# Fitting an antibody to a mixed surface on ZapA

This site on the bacterial cell division protein ZapA sets hydrophobic helical surface among acidic and basic side chains. An antibody Fv has to cover the nonpolar patches without stranding the charges around them. The structures and binding effects described here may be plausible, but all are computed, not measured.

Target: MKHISYSFSDSDIEVILFTLTVFPSLELEETEAQAAINLQCCRSAGEKLIKRRTDIAPNEFRVIYASLHAAQLINQGELETDTETKKKCTGYLFTINKLVSIFDKQMS

Starting Fv: VH: EVQLVESGGGLVQPGGSLRLSCEASEIIDGFHFMNWVRQAPGKGLEWVSIIYGEIYIFYADSVKGRFTISRDNSKNTMYLQMNSLRAEDTAVYYCARGDGIFNFHFWGQGTLVTVSS VL: QSVLTQPPSVSAAPGQKVTISCSGSSSLTDGNDVSWYQQLPGTAPKLLIYDNNKRPSGIPDRFSGSKSGTSATLGITGLQTGDEADYYCGTGDGGGASAVFGGGTKLTVL

A model of the two together, with the target as the first chain:
Amino acid sequence: MKHISYSFSDSDIEVILFTLTVFPSLELEETEAQAAINLQCCRSAGEKLIKRRTDIAPNEFRVIYASLHAAQLINQGELETDTETKKKCTGYLFTINKLVSIFDKQMS
Amino acid sequence: EVQLVESGGGLVQPGGSLRLSCEASEIIDGFHFMNWVRQAPGKGLEWVSIIYGEIYIFYADSVKGRFTISRDNSKNTMYLQMNSLRAEDTAVYYCARGDGIFNFHFWGQGTLVTVSS
Amino acid sequence: QSVLTQPPSVSAAPGQKVTISCSGSSSLTDGNDVSWYQQLPGTAPKLLIYDNNKRPSGIPDRFSGSKSGTSATLGITGLQTGDEADYYCGTGDGGGASAVFGGGTKLTVL
Repeated sequence: MKHISYSFSDSDIEVILFTLTVFPSLELEETEAQAAINLQCCRSAGEKLIKRRTDIAPNEFRVIYASLHAAQLINQGELETDTETKKKCTGYLFTINKLVSIFDKQMS
Repeated sequence: EVQLVESGGGLVQPGGSLRLSCEASEIIDGFHFMNWVRQAPGKGLEWVSIIYGEIYIFYADSVKGRFTISRDNSKNTMYLQMNSLRAEDTAVYYCARGDGIFNFHFWGQGTLVTVSS
Repeated sequence: QSVLTQPPSVSAAPGQKVTISCSGSSSLTDGNDVSWYQQLPGTAPKLLIYDNNKRPSGIPDRFSGSKSGTSATLGITGLQTGDEADYYCGTGDGGGASAVFGGGTKLTVL
């Protein structure tokens, strides 16, 4: 998998940290083992983004992308979550859609 | 308007422990960037720790391994457990909430920690 | 260690303008948004500027911020005696998951 060639702003990182925090709570994985792996990837991805590191691993990009897409589905009413999470997803609607579009272009 | 109130400061001997609390006037959930920032007497500001959600917790190198940040959302309260205190930890400790990562939009009035042998 | 450099002091008369510089590096001020804080004597810091040039609600427009490369600047026009305070710049640290503050600038209004 190629690395994403996009420079994330502080605003972008805030939104990604939010979606990475929500993603484990959605319990989308089929096994506890896969959920534990995804949680670890969410932790490492977020830490690298905060540090502005450029060596983000392919599995870290995948959880970032998956988390953004899940937040997009929450905004569309396709995934259920609590009221507070929905409100924040709606508040980040524009940035979530922008970032998903960027990842779509880079990952295709 | 968000108001933050620190408590738990005091005088402690080197090697001692102290727990600081920061109570917020509004609900703080896992989606707020909550921080501790300290200021030694007559010195500048020094960032200490951040918590966001349950999985993003970071510390300044000077306190790593000795201090633990935590939160209790049911009480709208953040904590700083300080162990193995040293004289250089003497400072006013502020809690601060950012509306983005490392933007400190709201500050408490601080609580003084004095570590003295 | 990551360092943000500010002049230790500046001064000007009431009604005048001052600028306060904050110099960092490509991994600090160039790669991260800069914020500015006012600390009046005996009080907690207060956010004046975030995201390089944005003012939070309640901050008058005589406070302004800018950033170019590794350098950021706080501008204060129409100086008042109540502006006498310490001023700090701050950024995230691109080399770690931490924040960095400048050493502070004491503004004296003569």

Numbering is sequential along each chain. Antibody residues carry VH or VL, and unprefixed residues belong to ZapA. At the start, VH F31, VH F33 and VH Y52 cover the helix bearing L17 and F18, while VH I55, VH Y56 and VH F58 span L39 to I50. VL sits by D10, K51 and R52. Each candidate is compared with the incumbent, the best design so far.

## 1. VH F58->R and VL G96->Y

This candidate ranks far lower and is dropped. VH F58 packs against E47 and I50, and VL G96 grazes I50 and K51, but the variant has no reliable pose. Arginine could pair with E47, yet may cover I50 poorly; the tyrosine may also crowd its loop.

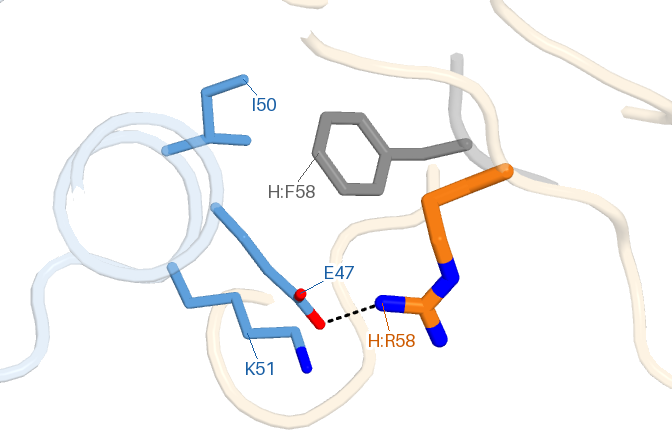
VH F58->R near E47, I50 and K51, with the old side chain gray, the new one orange and ZapA residues blue. These views use one predicted model apiece and draw its polar contacts as dashes; the discussion ignores those that don't recur across predictions.

## 2. VH F31->Y and VH F102->S

The pair is predicted to be neutral, so the incumbent stays. VH Y31 keeps the ring's packing on F18, T21, V22 and K88, and trades a backbone hydrogen bond to K88 for a bond to T85. VH S102 bonds to D10 and R52, where phenylalanine only brushed I50, and VH I101 reaches both too. However, VL N32 loses R52 and VL A97 loses K51, so gains and losses may cancel.

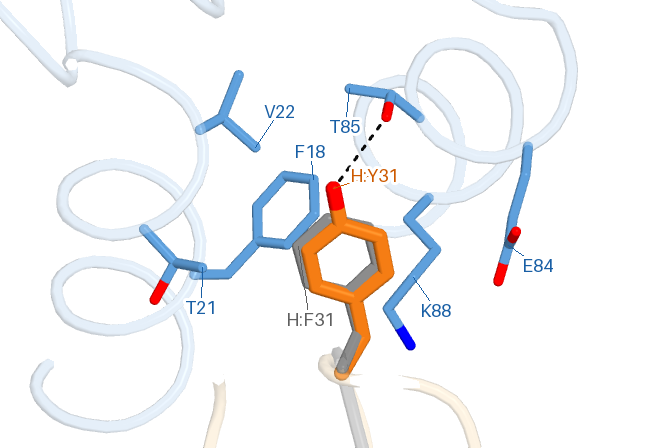
VH F31->Y with F18, T21, V22, T85 and K88.

## 3. VH F33->Y and VL G94->V

Predicted affinity decreases, and neither substitution is kept. VH F33 rests on E14 and L17, whereas tyrosine only skims L17, suggesting little room for a hydroxyl. VL V94 makes scant contact with K51. VH F31 gains T85, but VL N32 loses its bond to R52 and VL D33 its packing on D10.

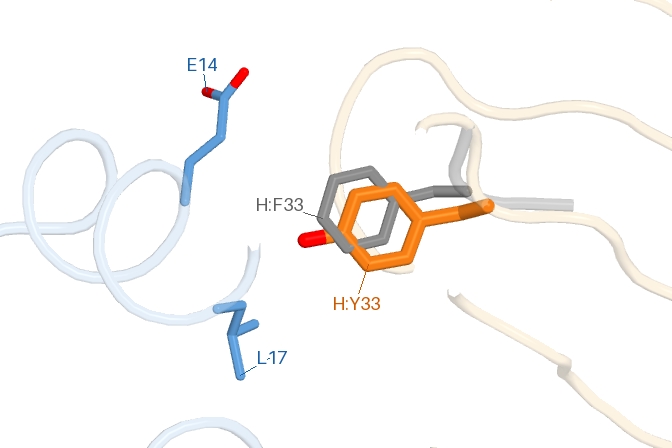
VH F33->Y beside E14 and L17.

## 4. VH D29->Q and VH Y52->V

The candidate ranks lower and is set aside. VH Q29 removes a negative charge near E84 but forms no firm contact. Valine seems too short to replace VH Y52 on L17 and F18, and merely grazes T21. Although VH Y56 gains I50, packing on T21, E14 and C42 is lost, which probably outweighs any relief of repulsion.

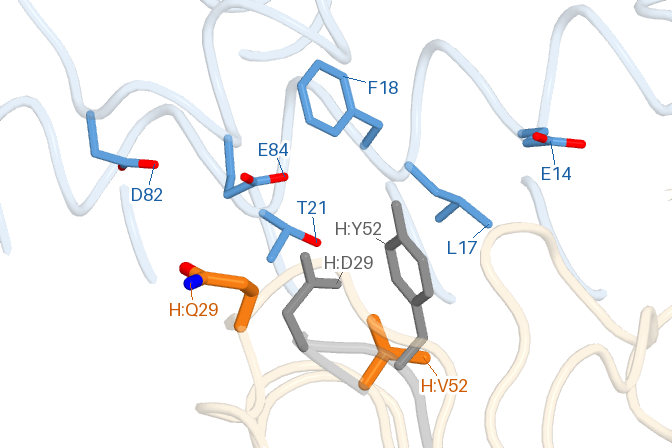
VH Y52->V and VH D29->Q with L17, F18, T21, D82 and E84.

## 5. VH F58->Q and VL D33->R

This variant is predicted to bind far more weakly and is discarded. VL D33 lies against the like-charged D10, so reversing its charge looks attractive, but no dependable pose emerges. Losing the VH F58 ring from E47 and I50 is a feature shared with candidate 1, though neither candidate isolates it.

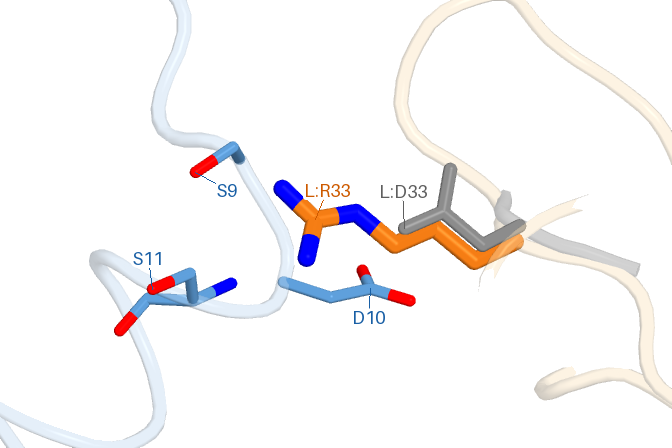
VL D33->R near S9, D10 and S11, with the variant laid onto the earlier design's pose.

## 6. VH F31->E and VH I55->Y

These substitutions are predicted to be deleterious, leaving the incumbent in place. VH E31 forms a salt bridge with K88 and still touches F18, but gives up T21 and V22. VH Y55 retains only R43 from isoleucine's patch of L39, C42 and R43. New packing appears on I13 and I50, while VL D51 approaches the like-charged D10. The salt bridge apparently cannot repay the lost nonpolar cover.

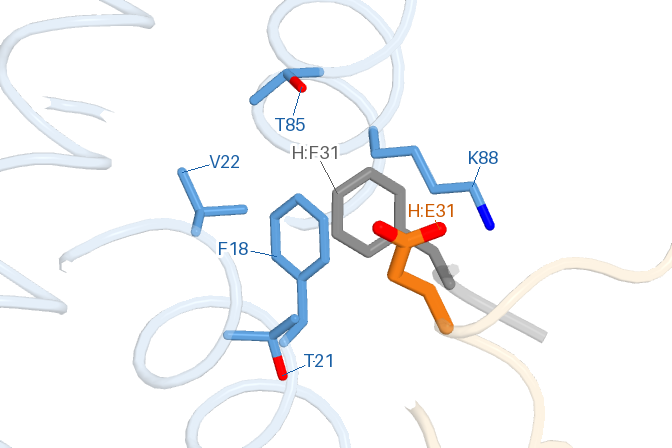
VH F31->E with F18, T21, V22 and K88.

## 7. VH D99->N and VH G100->L

Predicted affinity decreases sharply, and the pair is rejected. Both original residues barely reach E14, and the variant cannot be placed with confidence. They may matter for the shape of CDR-H3, since glycine permits backbone angles and close approaches that leucine does not.

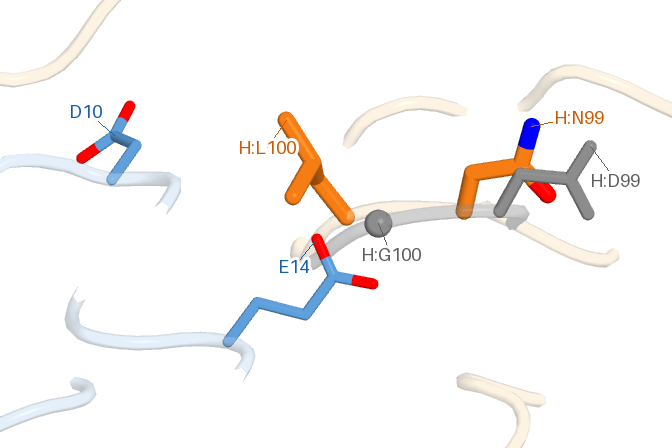
VH G100->L and VH D99->N near D10 and E14.

## 8. VH I101->L and VL G94->S

This candidate ranks higher and becomes the incumbent. VH L101 packs on I50 just as isoleucine does. VL S94 settles against K51 and R52, which glycine only brushed. A small polar side chain may suit this charged edge better than the valine of candidate 3, but the leucine's different branching could also contribute.

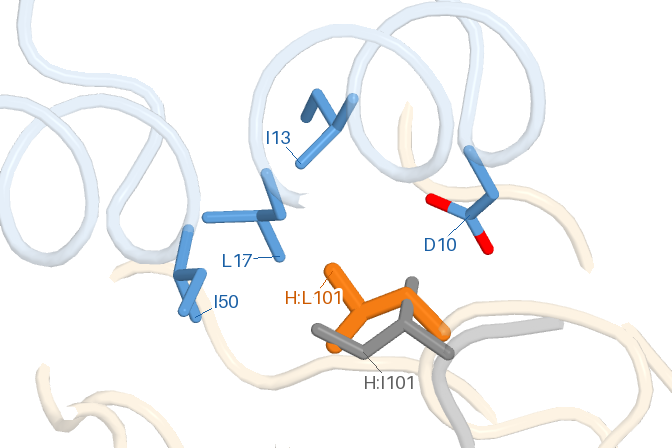
VH I101->L with D10, I13, L17 and I50.

## 9. VH G53->L and VH G100->P

The result ranks far lower, and both glycines stay. VH G53 lies lightly against T21 and VH G100 against E14; the variant yields no trustworthy pose. Leucine adds bulk and proline restricts the backbone, so either could distort a loop. Both replacements of VH G100 fare badly, though each has a partner substitution.

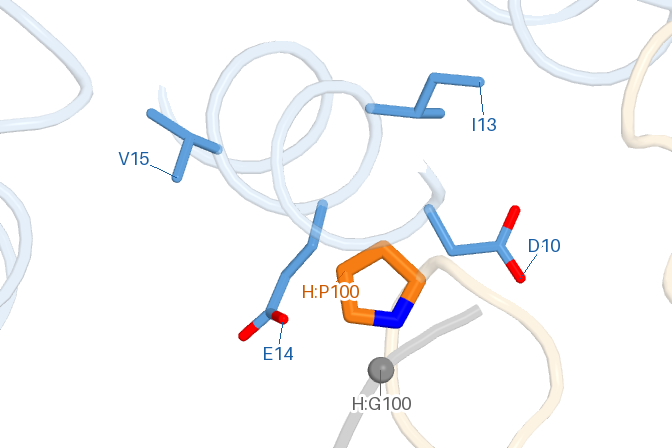
VH G100->P near D10, I13, E14 and V15, with the variant laid onto the earlier design's pose.

## 10. VH L101->W and VL D30->Y

Binding is predicted to be much weaker, so the incumbent holds. VH L101 sits on I50 and VL D30 grazes R52, but with both aromatics present the pose is uncertain. Tryptophan may overfill a space that accepts isoleucine and leucine, though the tyrosine could also be responsible.

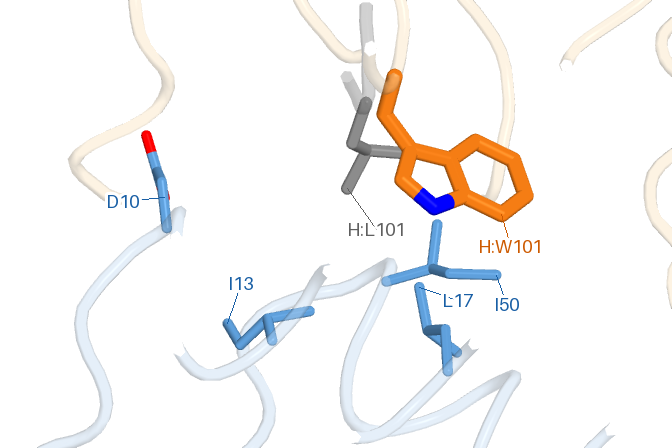
VH L101->W among D10, I13, L17 and I50.

## 11. VH N103->Y and VL D33->F

The pair is predicted to be strongly deleterious and is not retained. VH position 103 has no consistent target contact before or after. VL F33 still packs on D10, now without the charge repulsion, while VL S94 loses its packing on R52. These modest changes do not explain so large a drop.

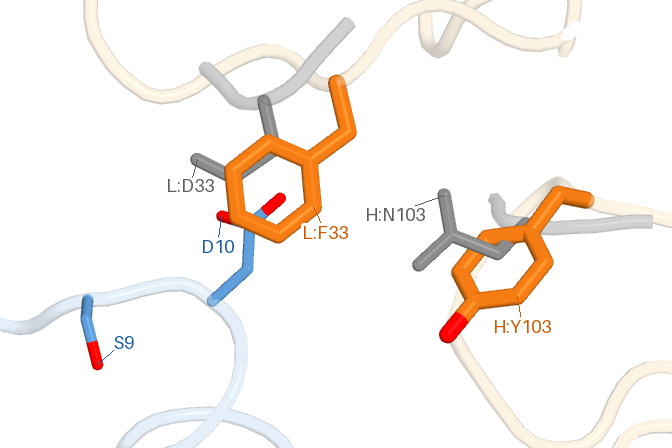
VL D33->F and VH N103->Y with S9 and D10.

## 12. VH L101->F and VL G96->V

This candidate ranks far below the incumbent and is dropped. It alters the leucine on I50 and a glycine skimming K51, and no reliable pose results. As in candidate 10, a ring may be too bulky at VH position 101; as in candidate 1, VL position 96 may need glycine.

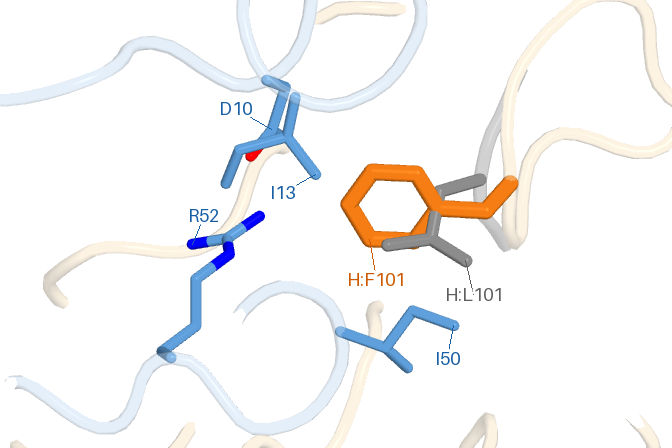
VH L101->F near D10, I13, I50 and R52.

## 13. VH D29->S and VH Y56->F

Predicted affinity increases, and both substitutions carry forward. VH S29 hydrogen-bonds to E84, which aspartate only grazed and the glutamine of candidate 4 failed to engage. VH F56 gives up tyrosine's bond to the C42 backbone but adds packing on L20 and C42 to that on L17, R43 and G46. VH F31 also gains E84. Deeper nonpolar burial and a compatible partner for the acid could both help.

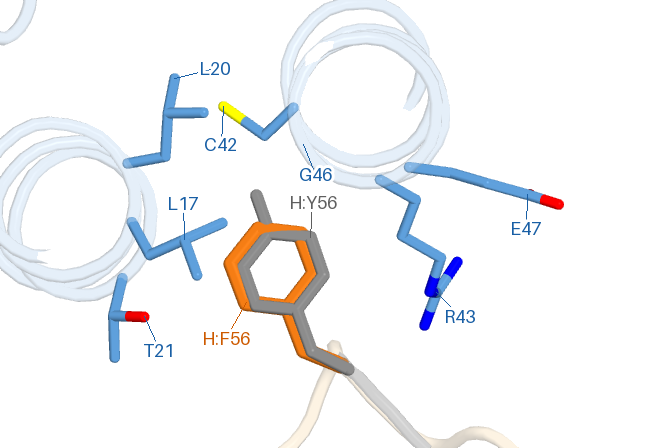
VH Y56->F with L17, L20, C42, R43 and G46.

## 14. VL G31->N and VL G92->R

The variant is predicted to bind more tightly and takes over as incumbent. Where glycine only brushed D10 and R52, VL N31 packs along S7, F8 and S9, hydrogen-bonds to S7, and bonds backbone to backbone with D10. VL R92, at a position previously without steady contact, forms a salt bridge with D10 and bonds to the I50 backbone. VH L101 gains I13 and VH F58 gains K51.

These polar partners for an exposed loop seem to outweigh the costs: VL R92 lies near the like-charged R52, VH K64 nears K51, and VL D30 loses a backbone bond to R52.

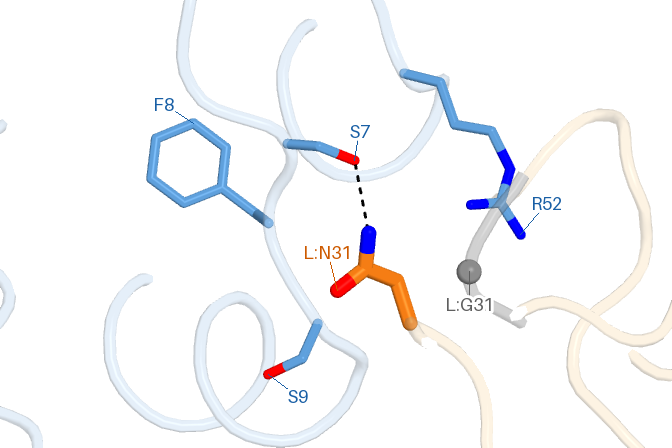
VL G31->N beside S7, F8, S9 and R52.

## 15. VH F56->R and VL A97->L

This candidate ranks far lower and is rejected. VH R56 regains a bond to the C42 backbone but, of phenylalanine's packing partners, keeps only L17. VL L97 touches K51 as alanine does. Elsewhere, packing on T85, E14 and F18 disappears. A positive charge probably suits this largely nonpolar pocket beside R43 poorly.

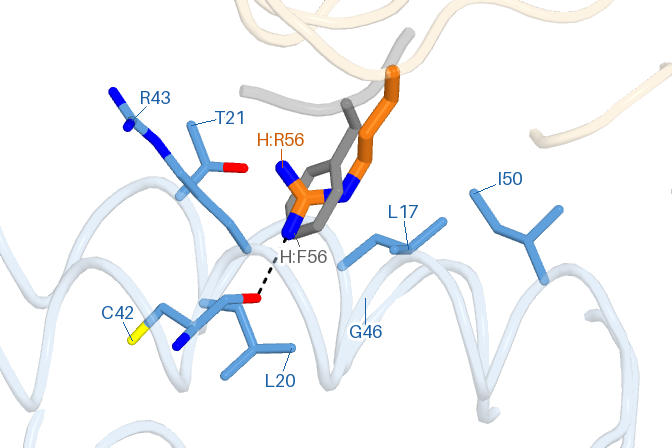
VH F56->R among L17, L20, C42, R43 and G46.

## What the predictions favor

The best design is candidate 14, which ranks far higher than the start and has a confidently modelled interface. It carries VH D29->S, VH Y56->F, VH I101->L, VL G31->N, VL G92->R and VL G94->S.

Final Fv: VH: EVQLVESGGGLVQPGGSLRLSCEASEIISGFHFMNWVRQAPGKGLEWVSIIYGEIFIFYADSVKGRFTISRDNSKNTMYLQMNSLRAEDTAVYYCARGDGLFNFHFWGQGTLVTVSS VL: QSVLTQPPSVSAAPGQKVTISCSGSSSLTDNNDVSWYQQLPGTAPKLLIYDNNKRPSGIPDRFSGSKSGTSATLGITGLQTGDEADYYCGTRDSGGASAVFGGGTKLTVL

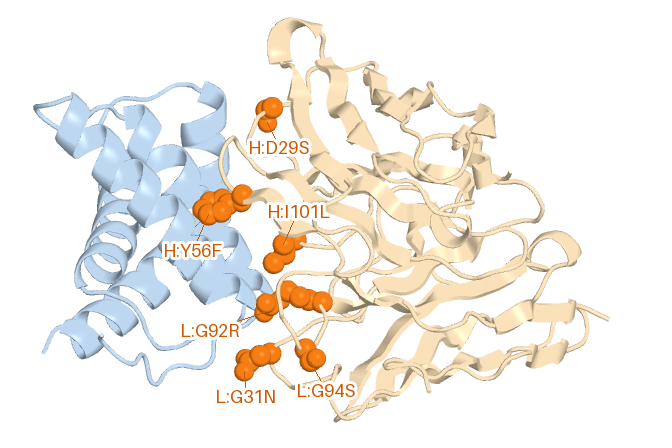
The final complex, with ZapA pale blue, the Fv pale orange and side chains that differ from the start as orange spheres.

Every substitution came paired with another, so preferences at single positions are inferences. The predictions favor nonpolar cover on the helices: phenylalanine or tyrosine at VH 31 over F18, T21 and V22, phenylalanine at VH 33 on E14, and tyrosine at VH 52 over L17 and F18. They also favor isoleucine at VH 55 against L39 and C42, phenylalanines at VH 56 by L20 and VH 58 on I50, and a medium aliphatic residue at VH 101 near I13.

At the rim, they favor polar partners: serine at VH 29 for E84, asparagine at VL 31 for the S7 loop, arginine at VL 92 for D10, and serine at VL 94 by R52.

They argue against trading the packing rings for charged or smaller residues, placing aromatics at VH 101, and replacing the glycines at VH 53, VH 100 and VL 96. Removing a like charge is no guarantee either: VL D33 remains beside D10, and both candidates that replace it rank far lower.